Client: The target is a glyoxalase from Saccharospirillaceae: MASNSEHTLVWMDIPVADLDRALTFYRQVLNRTLDDYRPNNPMAVVRSPGGVSCALIEKPSETGQGYGPLPYFNCAGRLDQALSQAKLNGGRILQDIQSIEPYGYRAIVLDSEGNRIALHSPER

The starting nanobody is: QVQLVESGGGLVQAGGSLRLSCAASGFTFSNYLMAWFRRAPGKEREFVAYISNKGDNAEYTDSVKGRFTISRDHAKNTVSLQMNSLRPEDTAVYYCAKDMLTFGKNEYYWGQGTRVTVSA

This is the structural model for those sequences.
């Protein structure tokens, strides 16, 4: 299986306050089917054949000013190096590398501009 | 271990109907989007239809809208494709597919396929 080596982004979390309202919005705006994982998980996933997906996640405290969508950048095979570079280049670690089974490993940082971003690798 | 077994293919005259079925096992069926793809001779595999994990919405490629209907049965762990008003250009090997829900480009686990031939 070929890797996703050419994609810069591999995922995005979009926090929402009201998942039903958000589902209506994103269905209409994107004209796509969403997988609703409730009640087991308070989220829905926008999927399309051959594309990169994103999640709508019920996290009211992370909507609005100072928060917002969390892009996941592709650091496949180099997550430790990417995190070291983030620290050296004006970023700050918010969440150190941890497993997010079954999706691999993730760290959350503030970039040099104060935006939250995730760094992701399928392997450590 | 994930298994997808397609059935229901065959030879049919243009204008006719055929119903494909896919028996799924080895995973929690109701958690995953399911799809049908097809590969016509000399062509790349192309999307035909998919159905959400809960079965409450479906999408179709333009060339089959109004003629094909995808459905799923959570009690039997099956996905079906009802194909009506078949045309010779629908001739292909049809594959059941399970969404792998991976980061990056969408990936699918594929069945072995079932052949559909539509004669004039």
């Amino acid at each position: 299986m070929a890797s996703n080596s050419e994609h810069t982004l591999v995922w995005m979390d979009i926090p929402v306050a009201d998942l039903d309202r958000a589902l209506t919005f994103y269905r209409q705006v994107l004209n796509r089917t969403l997988d609703d994982y409730r009640p087991n998980n308070p989220m829905a996933v926008v999927r399309s054949p051959g594309g990169v997906s994103c999640a709508l996640i019920e996290k009211p405290s992370e909507t609005g000013q100072g928060y917002g969508p969390l892009p996941y950048f592709n650091c496949a095979g180099r997550l430790d190096q990417a995190l070291s570079q983030a620290k050296l280049n004006g970023g700050r670690i918010l969440q150190d590398i941890q497993s997010i089974e079954p999706y691999g490993y993730r760290a959350i940082v503030l970039d040099s501009e104060g935006n939250r971003i995730a760094l992701h690798s399928p392997e450590r | 271990q994930v298994q997808l077994v397609e059935s229901g293919g065959g030879l049919v005259q243009a204008g006719g109907s055929l119903r494909l079925s896919c028996a799924a096992s080895g995973f929690t069926f109701s958690n995953y989007l399911m799809a049908w793809f097809r590969r016509a001779p000399g062509k790349e595999r192309e999307f035909v239809a998919y159905i959400s994990n809960k079965g409450d919405n479906a999408e179709y490629t333009d060339s089959v809208k109004g003629r094909f209907t995808i459905s799923r049965d959570h009690a039997k762990n099956t996905v079906s494709l009802q194909m009506n008003s078949l045309r010779p250009e629908d001739t292909a090997v049809y594959y059941c597919a399970k969404d792998m829900l991976t980061f990056g480009k969408n990936e699918y686990y594929w069945g072995q396929g079932t052949r559909v031939t539509v004669s004039a």

Consultant: The structures and binding effects here are all computed rather than measured, so they may be mistaken.

Client: Numbering each chain sequentially, what do N57Y and F103S do to the binder?

Consultant: Predicted binding is weaker. Binder Asn57 in CDR2 hydrogen-bonds to target Thr33, while Phe103 in CDR3 nestles among target Val10, Trp11, Tyr72, Ile100, Tyr103 and His120. Serine probably cannot fill that largely hydrophobic pocket, but the variant cannot be placed reliably, and either change could be responsible.

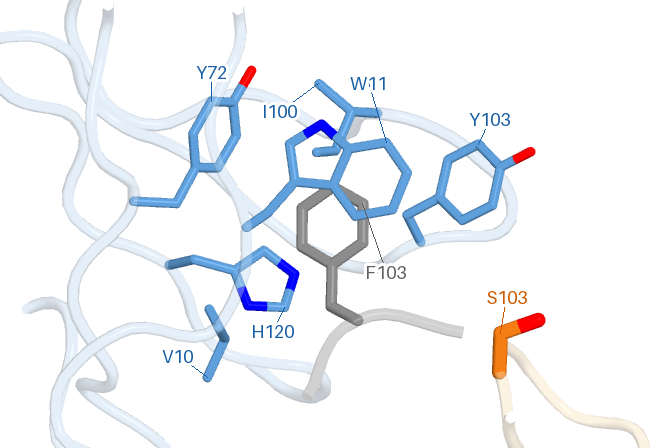
F103S overlaid on the earlier pose near target Trp11, Tyr72 and Tyr103, with the old side chain gray, the new one orange and target residues blue. Each close-up shows one of several predicted models, with close polar atoms joined by dashes; the discussion ignores those that don't recur across predictions.

Client: What about N53Y?

Consultant: It weakens predicted binding relative to the start. Binder Asn53 in CDR2 lies against target Asp35, bonds to it through its own backbone, and hydrogen-bonds to the backbone of Asp36. An aromatic ring may suit this acidic stretch poorly, though its position is uncertain.

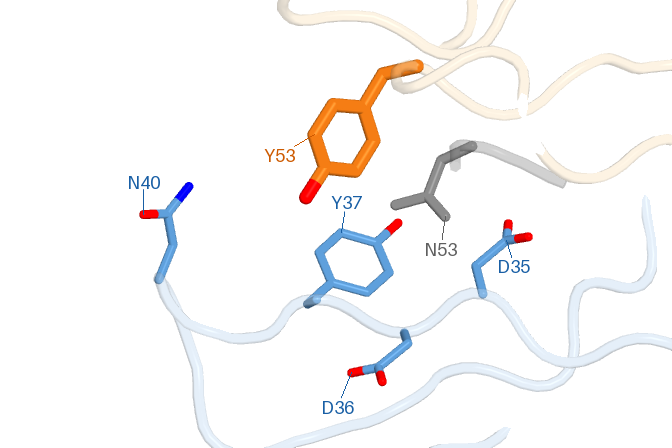
N53Y beside target Asp35, Asp36 and Tyr37.

Client: And K105I, in CDR3?

Consultant: The variant is predicted to bind more weakly. Binder Lys105 rests on target Gly50, and its backbone bonds to target Asn4. Branched, nonpolar isoleucine might disturb the loop, but there is no trustworthy structure to show that.

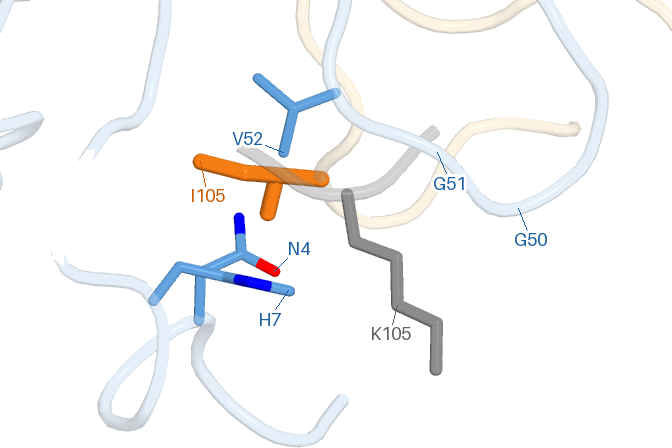
K105I overlaid on the earlier pose near target Asn4 and Gly50.

Client: How does N53R fare with N57L?

Consultant: Predicted binding falls below that of the start. The binder's two asparagines hydrogen-bond along the target stretch from Thr33 to Asp36, and a leucine side chain cannot keep the bond to Thr33. The new contacts are unresolved, so this pair cannot tell us about either change alone.

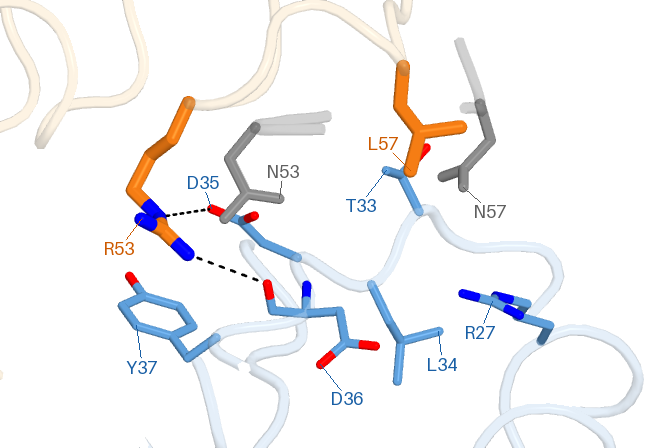
N53R and N57L along target Thr33 to Tyr37.

Client: What happens with L33H and E59T?

Consultant: Weaker binding is predicted, so the start remains the running best. Binder Leu33 in CDR1 touches target Asp35, while Glu59 in CDR2 lies against target Arg32 and bonds to the backbone of Thr33. Shorter, neutral threonine may miss those partners, but the pose is doubtful and histidine could also contribute.

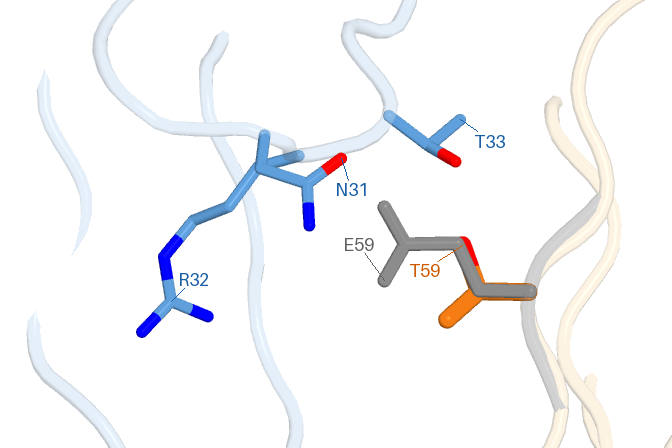
E59T overlaid on the earlier pose near target Arg32 and Thr33.

Client: What about Y50N with N57G, both in CDR2?

Consultant: Predicted binding is much stronger, and this becomes the running best. Binder Tyr50 lies against target Thr33 and Pro49 and bonds to the backbone of Arg47. Asn50 instead hydrogen-bonds to Thr33, taking over that role from Asn57, while Gly57 only grazes it.

Elsewhere, binder Leu101 gains contact with target Trp11 and Val45, and binder Leu33 with Thr33, although CDR3 loses some packing against target Gly50 and Gly51. Less bulk may let the nanobody settle more closely, but the credit belongs to the pair.

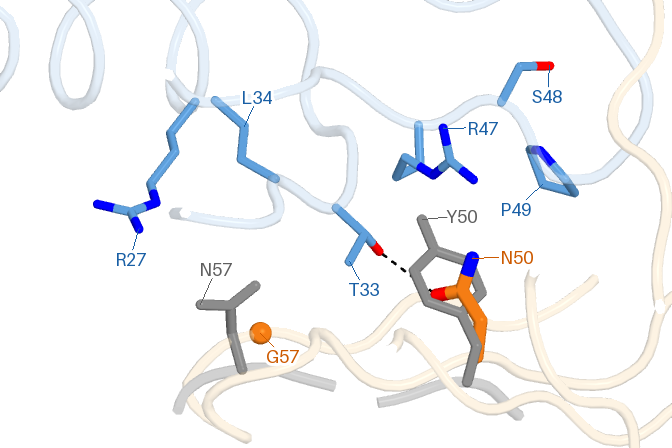
Y50N and N57G near target Thr33, Arg47 and Pro49.

Client: On that background, what does S52L do?

Consultant: It makes predicted binding much weaker. Binder Ser52 in CDR2 sits at the edge of contact with target Thr33, Leu34 and Asp35. There may be too little room for leucine, though no dependable pose confirms a clash.

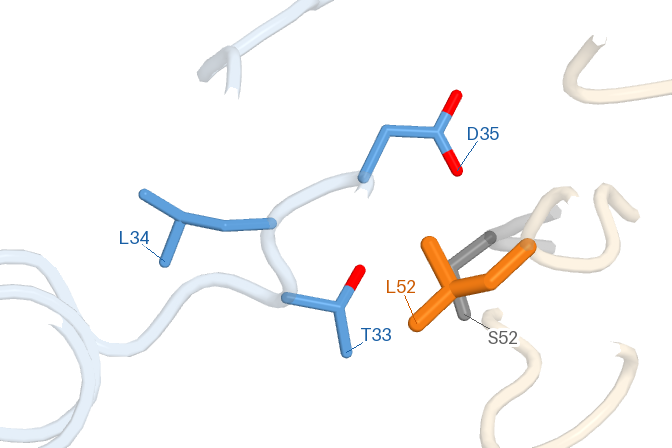
S52L beside target Thr33, Leu34 and Asp35.

Client: And N53R together with M100I?

Consultant: Stronger binding is predicted, and both changes carry forward. Binder Arg53 keeps the backbone bond to target Asp35, adds a salt bridge to it, and reaches target Tyr37 with packing and a hydrogen bond. An unfavorable approach between binder Asp99 and Asp35 also disappears. Position 100 in CDR3 hardly reaches target Arg47 with either side chain, so the new charge pairing seems the likelier cause.

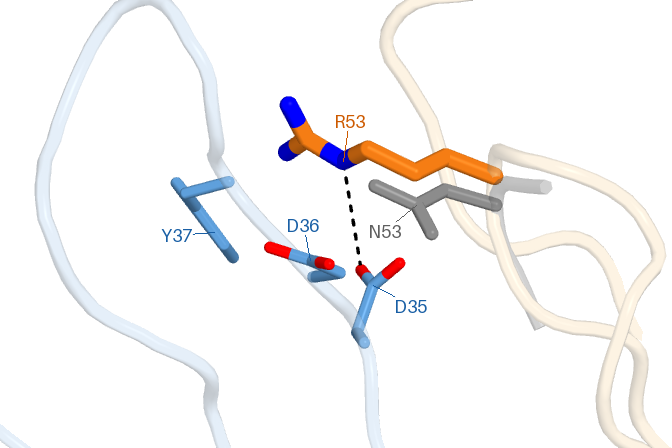
N53R beside target Asp35, Asp36 and Tyr37.

Client: How do L33A and G104P compare with that?

Consultant: They leave predicted binding far weaker. Binder Leu33 contacts target Asp35 and Arg47, and Gly104 in CDR3 shares a backbone hydrogen bond with target Val10. Alanine offers less surface, while proline restricts the backbone and lacks an amide hydrogen. Either could matter, and the variant's placement is uncertain.

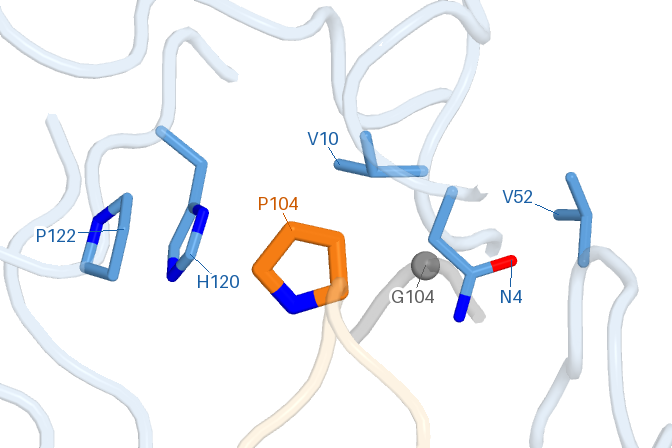
G104P near target Val10, Val52 and His120.

Client: What does G57S do?

Consultant: It strengthens predicted binding and joins the running best. Where glycine only brushes target Thr33, binder Ser57 rests against target Leu34 and hydrogen-bonds to its backbone. A small hydroxyl group seems able to reach this strand without crowding it.

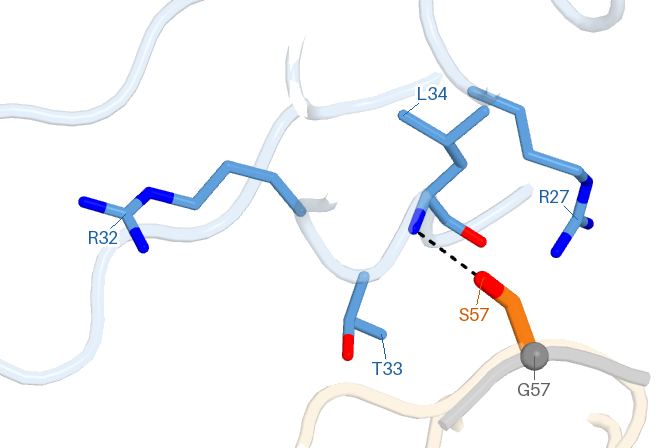
G57S near target Thr33 and Leu34.

Client: What about G104P with K105L?

Consultant: Predicted binding is much weaker. Binder Pro104 touches target Val10 but loses glycine's backbone bond to it. Leu105 leans on target His7, which lysine only skims. Binder Phe103 also loses contact with Val10, and Ser52 and Ser57 lose their packing against target Asp35 and Leu34. Both proline variants fare poorly, which suggests the backbone bond matters, although neither isolates it.

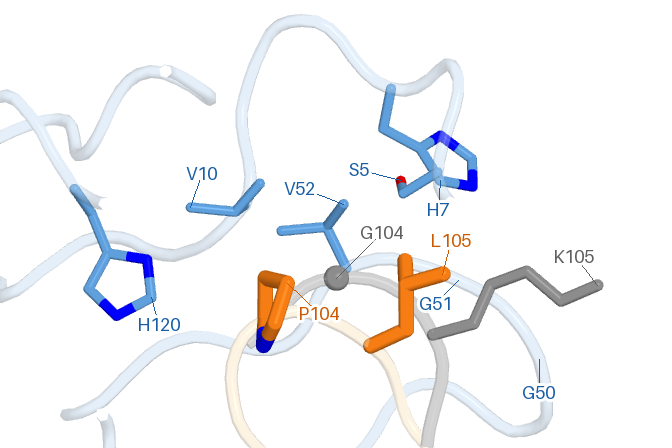
G104P and K105L near target His7, Val10 and Gly50.

Client: And A58S with K105N?

Consultant: Much weaker binding is expected. Binder Ala58 in CDR2 scarcely meets target Thr33, and Lys105 has only glancing contact with target His7, Gly50 and Gly51. The variant has no reliable pose, and these contacts do not explain the loss.

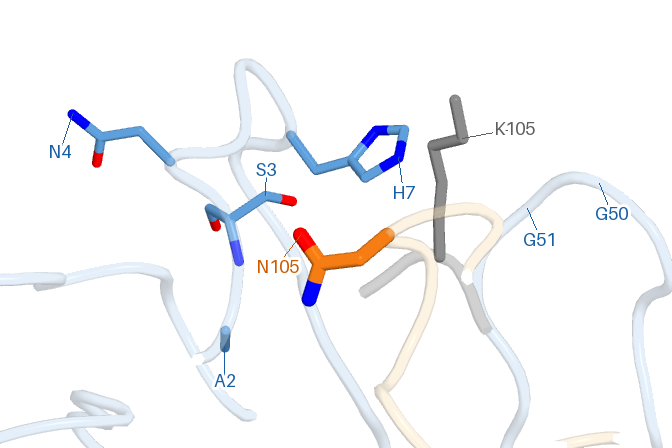
K105N overlaid on the earlier pose near target His7, Gly50 and Gly51.

Client: What happens with R53N alone?

Consultant: Predicted binding weakens. Binder Asn53 keeps the hydrogen bonds to target Asp35 and Asp36 but gives up the salt bridge and the contact with Tyr37. Binder Asp99 again sits near the like charge of Asp35, and Ser52 and Ser57 lose packing. Since binder Ile100 stays, this shows that arginine contributes in its own right.

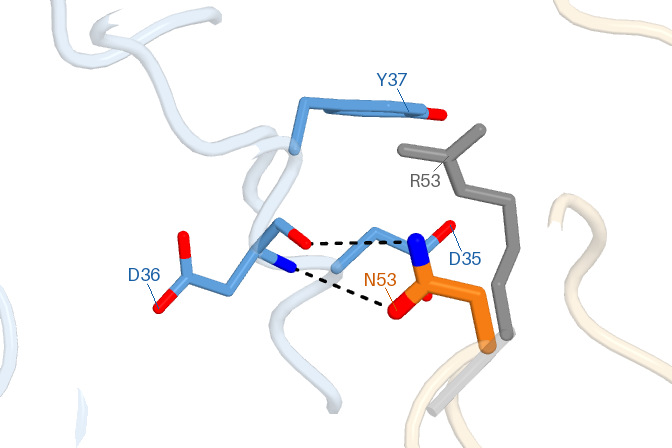
R53N beside target Asp35, Asp36 and Tyr37.

Client: How about S52T with L101F?

Consultant: The pair is predicted to bind far more weakly. Binder Thr52 still touches target Asp35, and Phe101 in CDR3 meets the same target residues as leucine: Trp11, Val45, Arg47 and Tyr103. However, binder Asn50 loses its bond to target Thr33, and binder Lys54 trades its packing and salt bridge with target Asp36 for a bond to that residue's backbone. Extra bulk at either position may nudge CDR2 out of place.

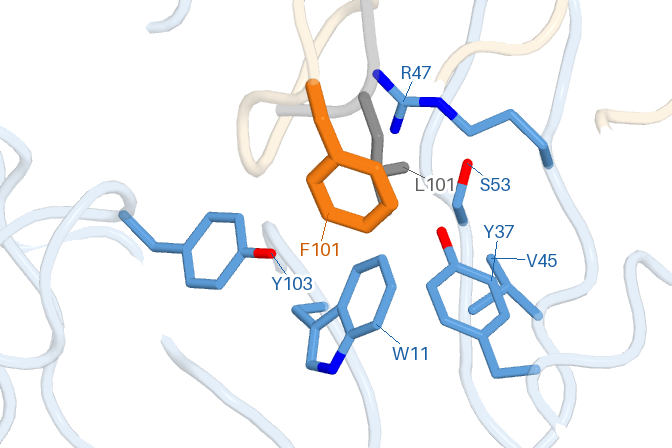
L101F among target Trp11, Val45, Arg47 and Tyr103.

Client: What does E59Y do?

Consultant: Predicted binding is about the same, so Glu59 stays. Binder Tyr59 replaces the salt bridge to target Arg32 with a hydrogen bond and adds packing against target Asn31 and Thr33. Binder Asp99 gains a bond to target Arg47, while binder Asn106 loses one to target Ser48. The gains and losses plausibly cancel.

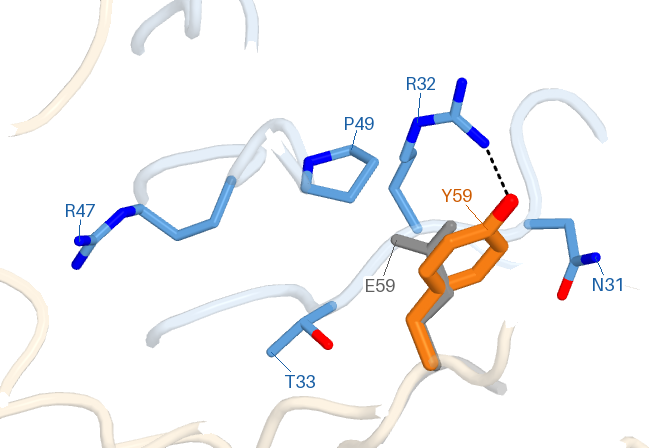
E59Y near target Asn31, Arg32, Thr33 and Pro49.

Client: And L101W?

Consultant: This gives much weaker predicted binding. Binder Leu101 fits among target Trp11, Val45, Arg47 and Tyr103, whereas the tryptophan variant cannot be positioned with confidence. The pocket may be too tight for aromatic rings, which would also fit the phenylalanine variant.

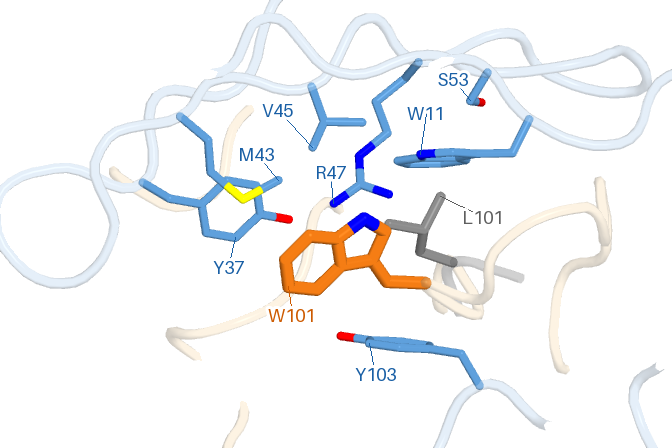
L101W among target Trp11, Val45, Arg47 and Tyr103.

Client: What if R53N and E59Y are combined?

Consultant: Binding is predicted to be weaker than for the running best. The binder loses its salt bridges to target Asp35 and Arg32, though Tyr59 hydrogen-bonds to the latter and touches target Asn31. Binder Asp99 again approaches Asp35, and Ser57 loses packing against target Leu34. Given the single changes, losing arginine probably accounts for the drop.

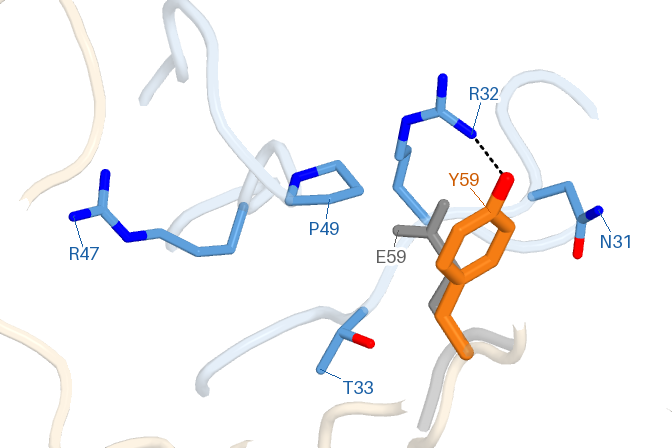
E59Y beside target Asn31, Arg32 and Pro49.

Client: What about K105Y?

Consultant: Predicted binding is far weaker, and the variant's pose is unclear. Binder Lys105 only skirts target His7, Gly50 and Gly51, yet every variant replacing it does worse. Its charge or flexibility may matter, but the contacts do not say why.

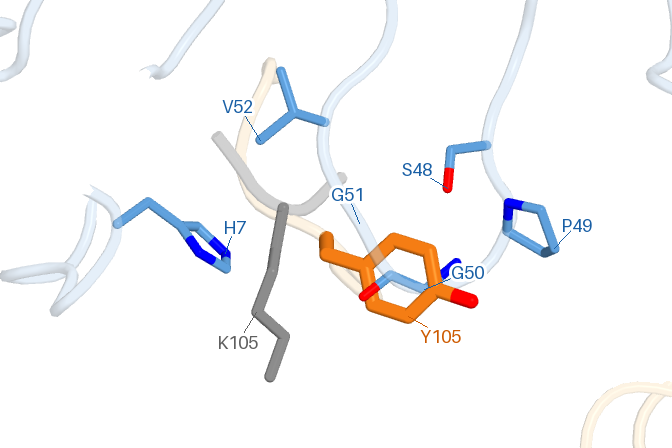
K105Y overlaid on the earlier pose near target His7, Gly50 and Gly51.

Client: Which design ranks highest overall?

Consultant: The one carrying Y50N, N53R, N57S and M100I, which has a confidently modelled interface and much stronger predicted binding than the start: QVQLVESGGGLVQAGGSLRLSCAASGFTFSNYLMAWFRRAPGKEREFVANISRKGDSAEYTDSVKGRFTISRDHAKNTVSLQMNSLRPEDTAVYYCAKDILTFGKNEYYWGQGTRVTVSA

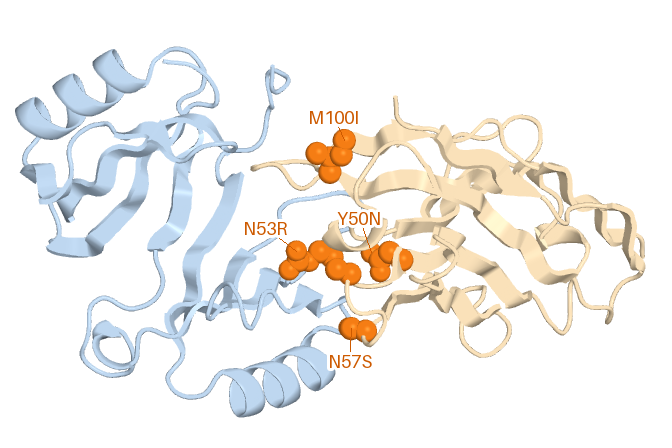
The final complex, with the target pale blue, the binder pale orange and side chains that differ from the start as orange spheres.

Client: What does this target want from a binder?

Consultant: The predictions favor hydrophobic anchors in CDR3: Phe103 in the pocket around target Trp11 and Tyr72, and a leucine-sized residue at 101 against target Val45. They also favor keeping binder Gly104 for its backbone bond to target Val10, along with Lys105. Binder Asp99 pairs with target Arg47, though no variant tests it.

In CDR2, they favor compact polar residues, Asn50, Ser52 and Ser57, along the target strand from Thr33 to Asp35. Positive Arg53 and Lys54 complement target Asp35 and Asp36, and either glutamate or tyrosine serves at 59 beside target Arg32.

They argue against bulk at binder positions 50, 52 and 57, aromatic rings at 53 and 101, serine at 103 and proline at 104, although several of those cautions rest on paired changes.